# Fitting a nanobody to a DUF2384 domain-containing protein

Let's begin with the surface our nanobody covers on its target, a DUF2384 domain-containing protein from a Solirubrobacterales bacterium. Helices and a short loop form a patch rich in alanine, glycine and leucine, bordered by charged residues. Every structure and binding outcome here is a computed prediction, untested by experiment.

Here is the target: MTLTEVGQSETTFAGRLAAAALGSGVGLVDLERLLPVSERTLRRWLDGETNPRPRDRERALEVIVVLEELARVFKPEGAAIWLFAPNPAFDFAKPADLLTEGRYLEVIGAIEAMGEGVFV

And here is the starting nanobody: QVQLQESGGGLVQAGGSLRLSCTASGRTSKLLTMGWFRQAPGKDREFVAAIILGVGVTDNAGSVKGRFTISRDNAKNTVYLQMNSLKPEDTAVYYCAASEDLGPLRADSFDYWGQGTQVTVSS

A model of the two together, with the target as the first chain:
Amino acid sequence: MTLTEVGQSETTFAGRLAAAALGSGVGLVDLERLLPVSERTLRRWLDGETNPRPRDRERALEVIVVLEELARVFKPEGAAIWLFAPNPAFDFAKPADLLTEGRYLEVIGAIEAMGEGVFV
Amino acid sequence: QVQLQESGGGLVQAGGSLRLSCTASGRTSKLLTMGWFRQAPGKDREFVAAIILGVGVTDNAGSVKGRFTISRDNAKNTVYLQMNSLKPEDTAVYYCAASEDLGPLRADSFDYWGQGTQVTVSS
């Protein structure tokens, strides 16, 4: 294997995005609702054809972390249900809407609290 | 628009190994995910393993974890399922499946299916 091919594993942007999506059970339609990029752009990222611009990369990494945390708490598919359902903890806003508003820290904090849920 | 052809099935004794292959043809450029499902007599199809073609990230069902390995050769539009330490309960028709999407890894999320290949594991 070449060094360039090693860089496209789960430690690369594309590999980490794919692994997070698989682990949380989200698909392209869910990712498109969470990120300000088209399905075509997402496919190119997942094929390793393009790297995201710095601005898109920052937003995508936030979403990746949220999906990784959700995969620790939910079985596959549960992440999408949680992300797109009104949530009493957010005055019945959807966690996905908070993410698109840049309120990443509030969303991650709620997920971490669920992971500790026995102790709230 | 996508055709999937499985091969490699057969009869094998418990503890043995088989390698299944699935070659995709047609309009394959939009495929993101390929995988394997299996169906034992009288049961629903169940997920076995999947791979994200562009990056090689995989997921396996718990019942086959550590025994089965999915891999791909994108130049040949082919995925493989290496099945080791086979048990009689692995007896089933194995179906190759493909999707233009990432998940979820359930049968109703895959649009393209092969005709299946029989795997029989005798004790």

In the nanobody's CDR1, Leu32 rests against target Leu28 and Leu46. In CDR2, Ile52, Val55 and Val57 cover the target helix from Ala14 to Leu22. In CDR3, Asp101 hydrogen-bonds to the backbone of target Leu28, Leu102 meets target Leu46, and Arg106 pairs with target Glu77.

Numbering runs sequentially along each chain, without an antibody scheme. Each mutant is built on the best nanobody so far, the current lead, and compared with it.

## L32K + G103Y

Computed binding goes down sharply. Leu32 lies against two target leucines, and Gly103 grazes the target's Gly25–Gly27 loop, but the mutant has no reliable pose. A charge among leucines could be responsible, as could a ring crowding that loop.

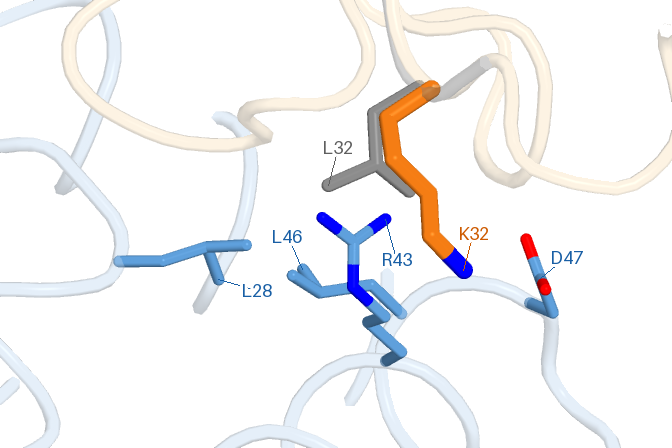
L32K, overlaid on the earlier pose, with the old side chain gray, the new one orange, and target Leu28, Arg43, Leu46 and Asp47 blue. Throughout, dashed lines are the polar contacts of just the one model drawn; the text follows the consensus of the predictions, so the two can differ.

## L32S + V57Y

This pair sends computed binding far down. Serine shortens the side chain facing the target leucines, while tyrosine enlarges the one over target Gly15, Ala18 and Ala19. Either might spoil the fit, but the new contacts are too uncertain to read.

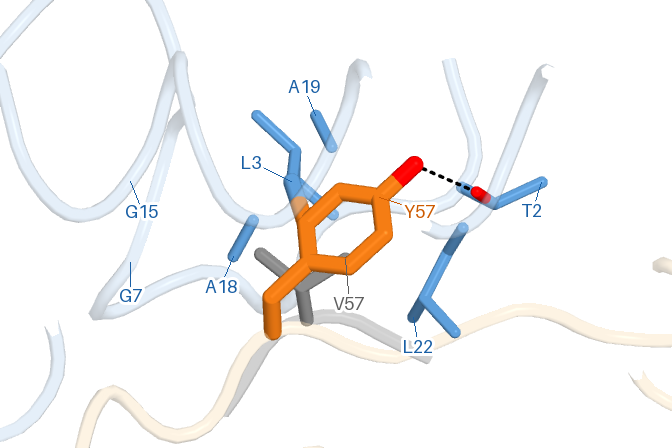
V57Y beside target Gly15, Ala18, Ala19 and Leu22.

## L32R + E100Y + P104D

Again computed binding goes steeply down, and no dependable placement emerges. In the current lead, Glu100 bonds through its backbone to target Arg43, and Pro104 skims target Gly25. Charging position 32 is a plausible cause, though we cannot separate the edits.

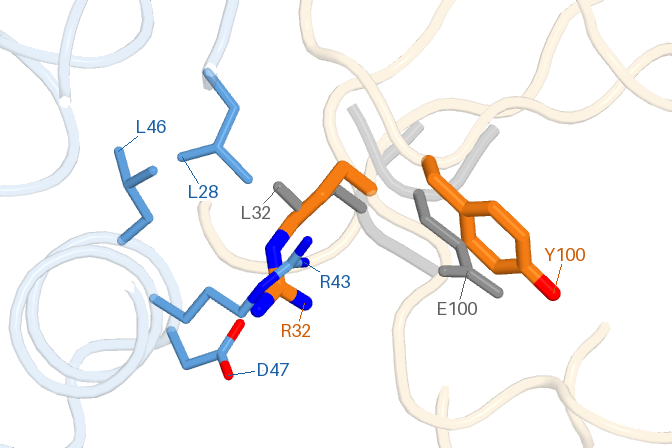
L32R and E100Y near target Leu28, Arg43, Leu46 and Asp47.

## K30Y + E100I + R106N

Computed binding goes down. Positions 30 and 100 keep their hydrogen bonds to target Arg43, since backbone bonds can survive a side-chain swap. Asn106, however, gives up the salt bridge to target Glu77, and nanobody Leu102 leaves target Leu46. Both losses may contribute.

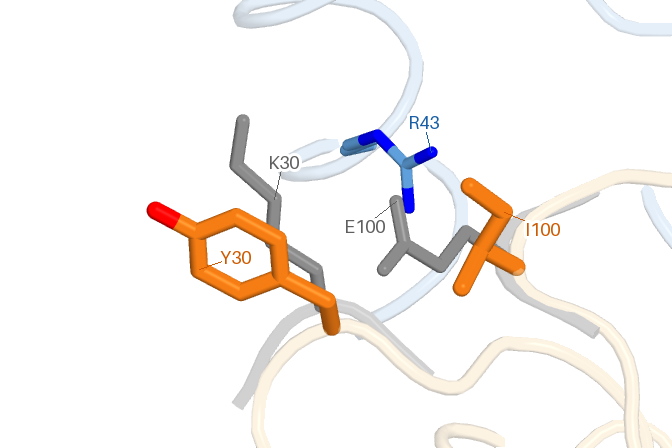
E100I and K30Y with target Arg43.

## V57Y + E100D + A107E

Here too, computed binding goes down. Tyr57 keeps target Ala19 but trades Gly15 and Ala18 for Leu22, suggesting that a ring cannot nestle where valine does. Asp100 preserves the backbone bond, and position 107 makes no lasting contact either way.

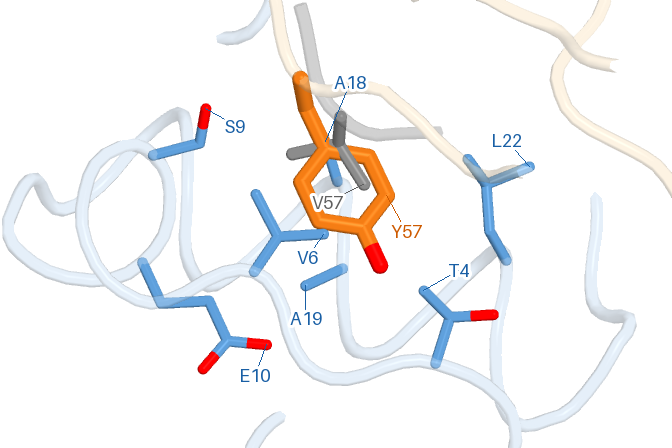
V57Y among target Ser9, Ala18, Ala19 and Leu22.

## G54K + V55R + G103S

Computed binding goes a long way down, leaving no trustworthy pose. Val55 sits against target Ala14 and Gly15, while both nanobody glycines only brush the surface. Long cationic side chains may fit poorly here, or the loops may need glycine's flexibility.

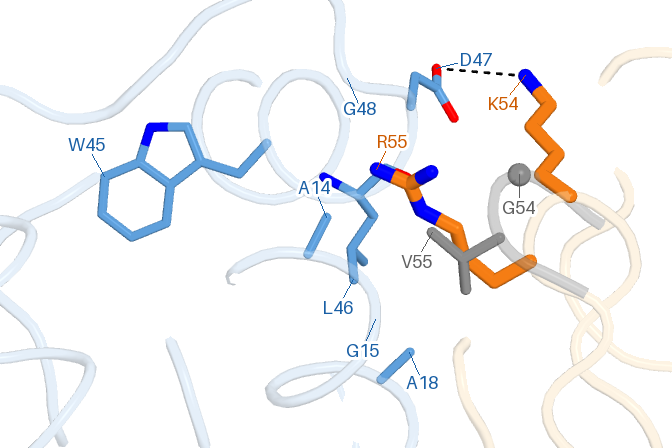
V55R and G54K near target Ala14, Gly15, Leu46 and Asp47.

## G54N + D101Y

With these edits, computed binding goes down. Asn54 gains a hydrogen bond to target Asp47, but Tyr101 loses aspartate's bond to the backbone of target Leu28. Nanobody Leu32 also loses that leucine. The new bond apparently cannot make up for the disruption.

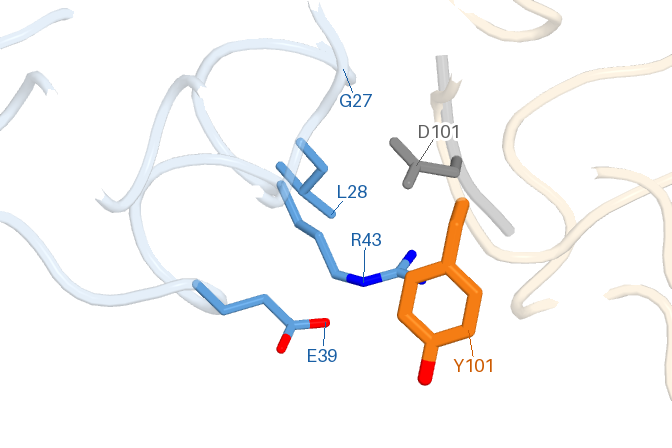
D101Y beside target Gly27, Leu28, Glu39 and Arg43.

## K30R + I52V

Computed binding goes up, and this mutant becomes the current lead. Arg30 keeps the backbone bond to target Arg43 and, despite approaching that positive charge, adds a salt bridge to target Glu39. The smaller Val52 still covers target Ala18 and Leu22. The bridge is an attractive explanation, although neither edit is tested alone.

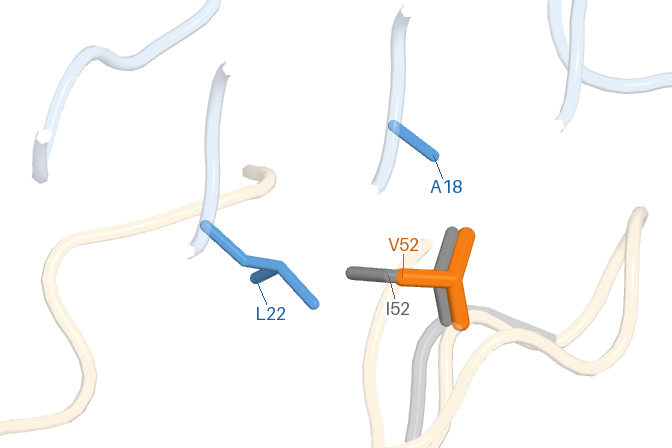
I52V with target Ala18 and Leu22.

## G54F + V57A + D101E

Computed binding goes down heavily. Phe54 reaches target Asp47 and Gly48, but Ala57 lets go of target Gly15. Glu101 loses the bond to target Leu28 and sits near the target's negative Glu39. Keeping the charge while adding one methylene seems to misplace the carboxylate.

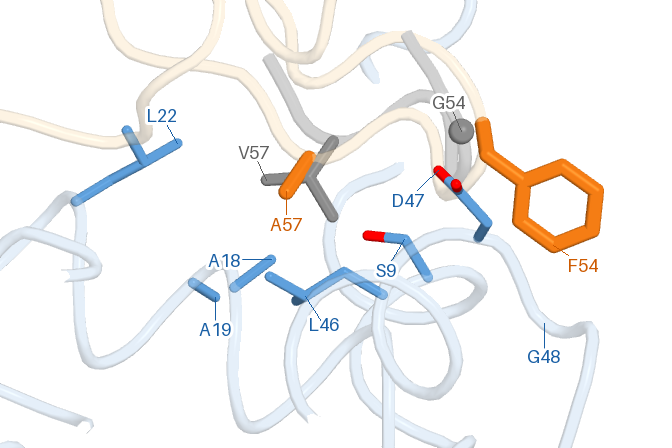
V57A and G54F with target Ala18, Ala19, Asp47 and Gly48.

## V55I + G103S + R106I

These edits take computed binding far down. Ile55 shifts from target Ala14 and Gly15 to Leu46, Ser103 leaves the target loop to graze Leu22, and Ile106 touches target Glu77 without a salt bridge. Together, the changes suggest a displaced interface.

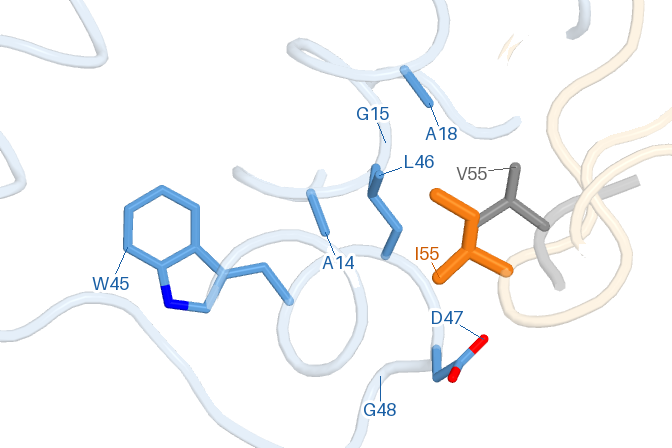
V55I near target Ala14, Gly15 and Leu46.

## R30D + G54L + P104V

Down goes computed binding, by a wide margin. Asp30 cannot form arginine's bridge to target Glu39, and Val104 loosens proline's contact with target Gly25. Leu54 adds packing against target Leu46 and Asp47, apparently too little to compensate.

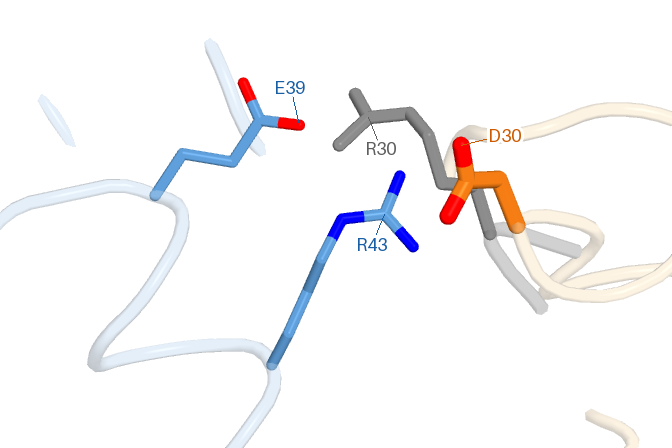
R30D with target Glu39 and Arg43.

## R30I + V55W + P104M

Computed binding goes down sharply. Yet Trp55 adds packing and hydrogen bonds to the backbone of target Trp45 and Leu46, and Met104 extends to target Pro76 and Glu77. Meanwhile, Ile30 forfeits the salt bridge, and nanobody Val52 and Val57 each lose part of their hold on the helix. Those losses may outweigh the additions.

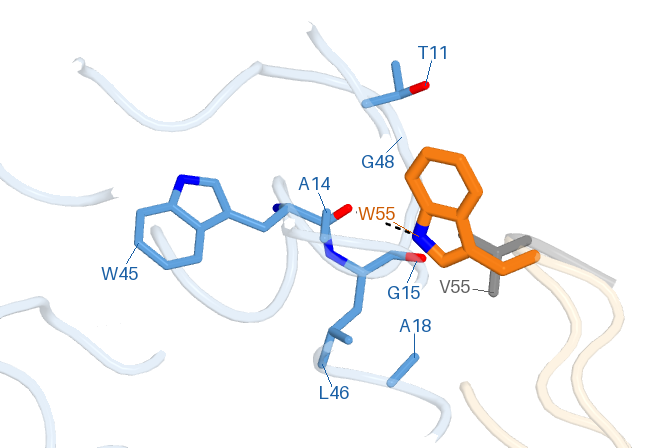
V55W among target Thr11, Ala14, Gly15, Trp45 and Leu46.

## V55T + S99M + L102I

This time computed binding goes up, and all three edits join the current lead. Where Leu102 touches target Ala21 and Leu46, Ile102 also reaches Ala18 and Gly27, so its different branching may suit this nonpolar patch. Thr55, close to valine in shape, retains target Ala14 and Gly15. Met99, like serine, makes no steady contact, leaving any contribution unexplained.

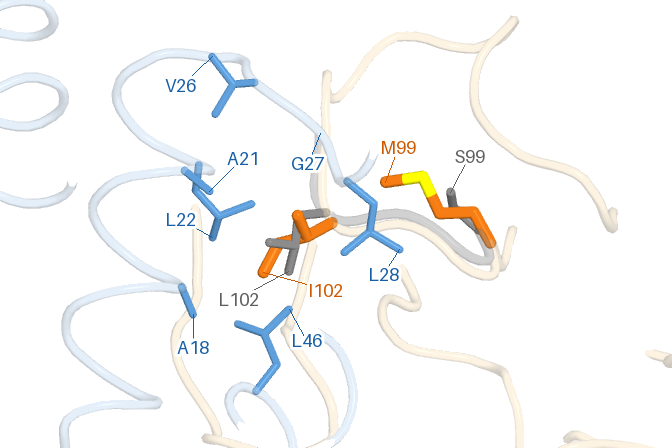
L102I and S99M with target Ala18, Ala21, Gly27 and Leu46.

## L32R + D59I + I102S

Computed binding goes steeply down, and the mutant cannot be placed with confidence. Asp59 only skims target Leu22, so suspicion falls on the other edits. They put polar groups where Leu32 meets target Leu28 and Arg43, and where Ile102 fills the nonpolar patch.

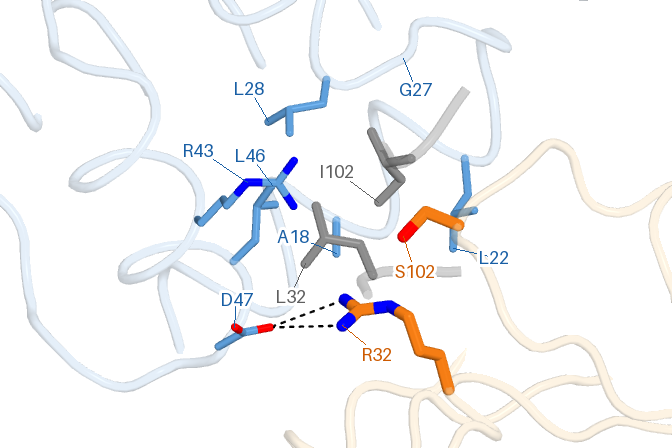
I102S and L32R near target Ala18, Leu28, Arg43 and Leu46.

## L32I + P104L + A107P

Up goes computed binding, and the current lead takes on all three edits. Leu104 keeps target Gly25 and adds Pro76 and Glu77. Ile32 stays against target Arg43 while releasing Leu28. Pro107 makes no stable contact, though it might stiffen the loop. Recall that Met104 reaches the same partners in a much poorer mutant, so that reach alone guarantees nothing.

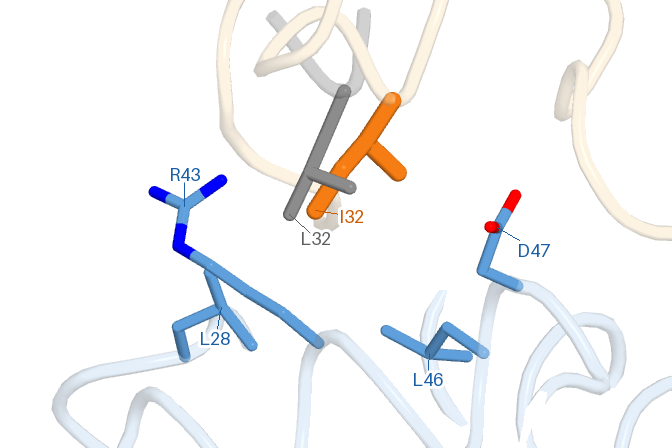
L32I beside target Leu28, Arg43, Leu46 and Asp47.

## V57A + E100D + D101G

Computed binding goes down. Asp100 exchanges its position's backbone bond for a salt bridge to target Arg43, but Ala57 loses target Ser9 and Gly15, and Gly101 drops the hydrogen bond to target Leu28. Trimming those side chains probably costs more than the bridge returns.

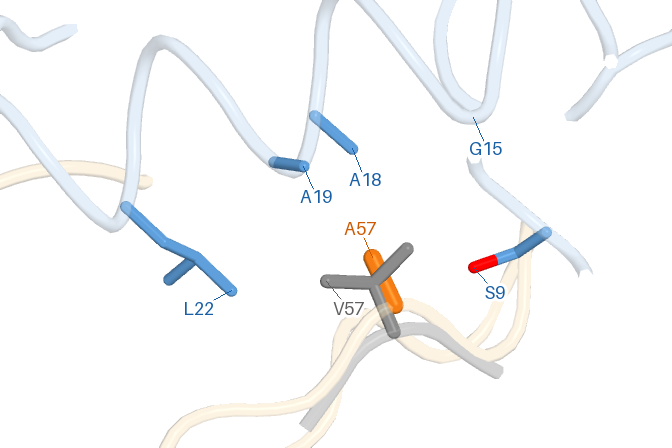
V57A with target Ser9, Gly15, Ala18 and Ala19.

## G54D + G56Y + D59S

Computed binding holds about level, and the current lead stays. Asp54 gains contact with target Asp47 but brings like charges together, effects that may cancel. Tyr56 and Ser59, like their predecessors, merely brush the target.

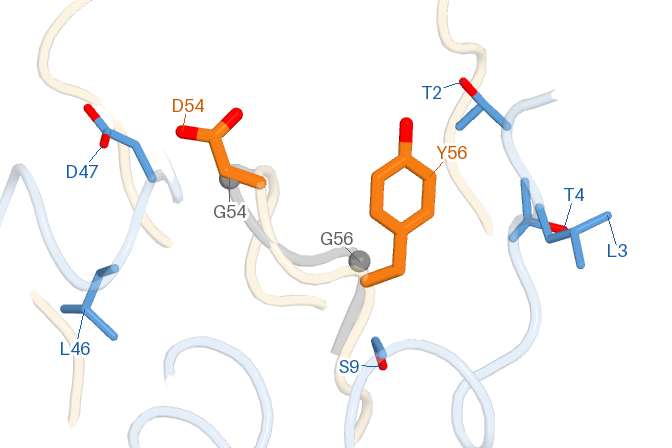
G56Y and G54D near target Thr2, Ser9, Leu46 and Asp47.

## V57P + I102K

Computed binding goes far down, with no credible pose. Lysine would bring charge into the nonpolar patch that Ile102 occupies, and proline could distort the backbone holding Val57 against the target helix. Either might be enough.

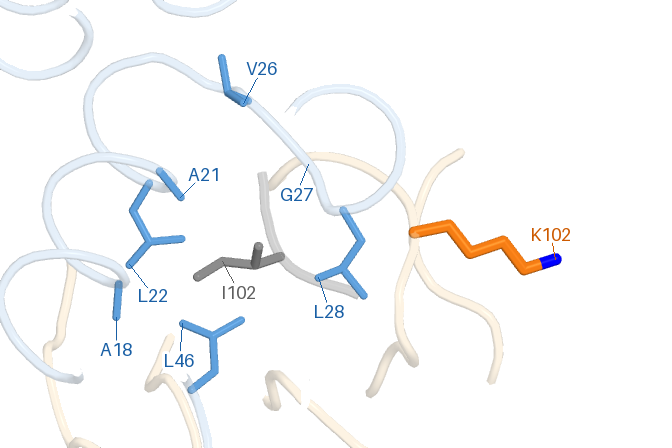
I102K, overlaid on the earlier pose, with target Ala18, Ala21, Leu22, Gly27 and Leu46.

## K30R + L32I + I52V + V55T + S99M + L102I + P104L + A107P

These accumulated edits make our best design, with a confidently modelled interface and computed binding far above the start.

Its sequence is: QVQLQESGGGLVQAGGSLRLSCTASGRTSRLITMGWFRQAPGKDREFVAAIVLGTGVTDNAGSVKGRFTISRDNAKNTVYLQMNSLKPEDTAVYYCAAMEDIGLLRPDSFDYWGQGTQVTVSS

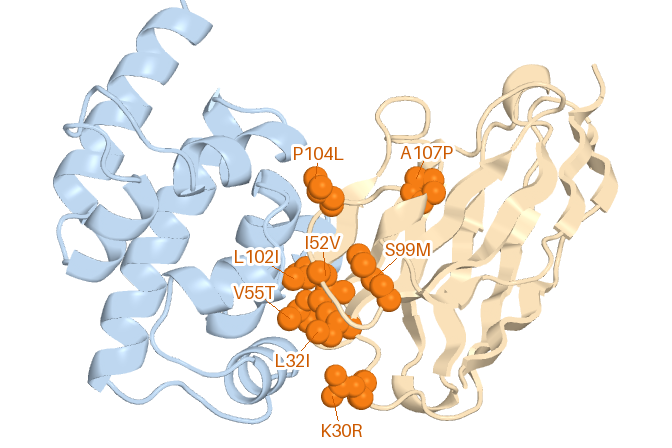
The final complex, with the target pale blue, the nanobody pale orange, and side chains that differ from the start as orange spheres.

So what does this target want? Because the edits come in groups, each preference is an inference. At the center, the predictions favor aliphatic side chains: Ile102 among target Ala18, Ala21, Leu22, Gly27 and Leu46, with nanobody Val52, Val57 and Leu105 along the helix. They also favor compact threonine or valine at position 55, and isoleucine or leucine at 32.

Around that center, they favor Arg30 paired with target Glu39, Asp101 bonded to the backbone of target Leu28, and Leu104 reaching target Pro76 and Glu77. The nanobody's backbone at 30 and 100 holds target Arg43.

The predictions argue against charge or serine at 32 and 102, extra bulk at 55, and replacing Val57, Asp101 or Gly103. Above all, they favor modest changes in shape that extend the interface while preserving its hold on the helix.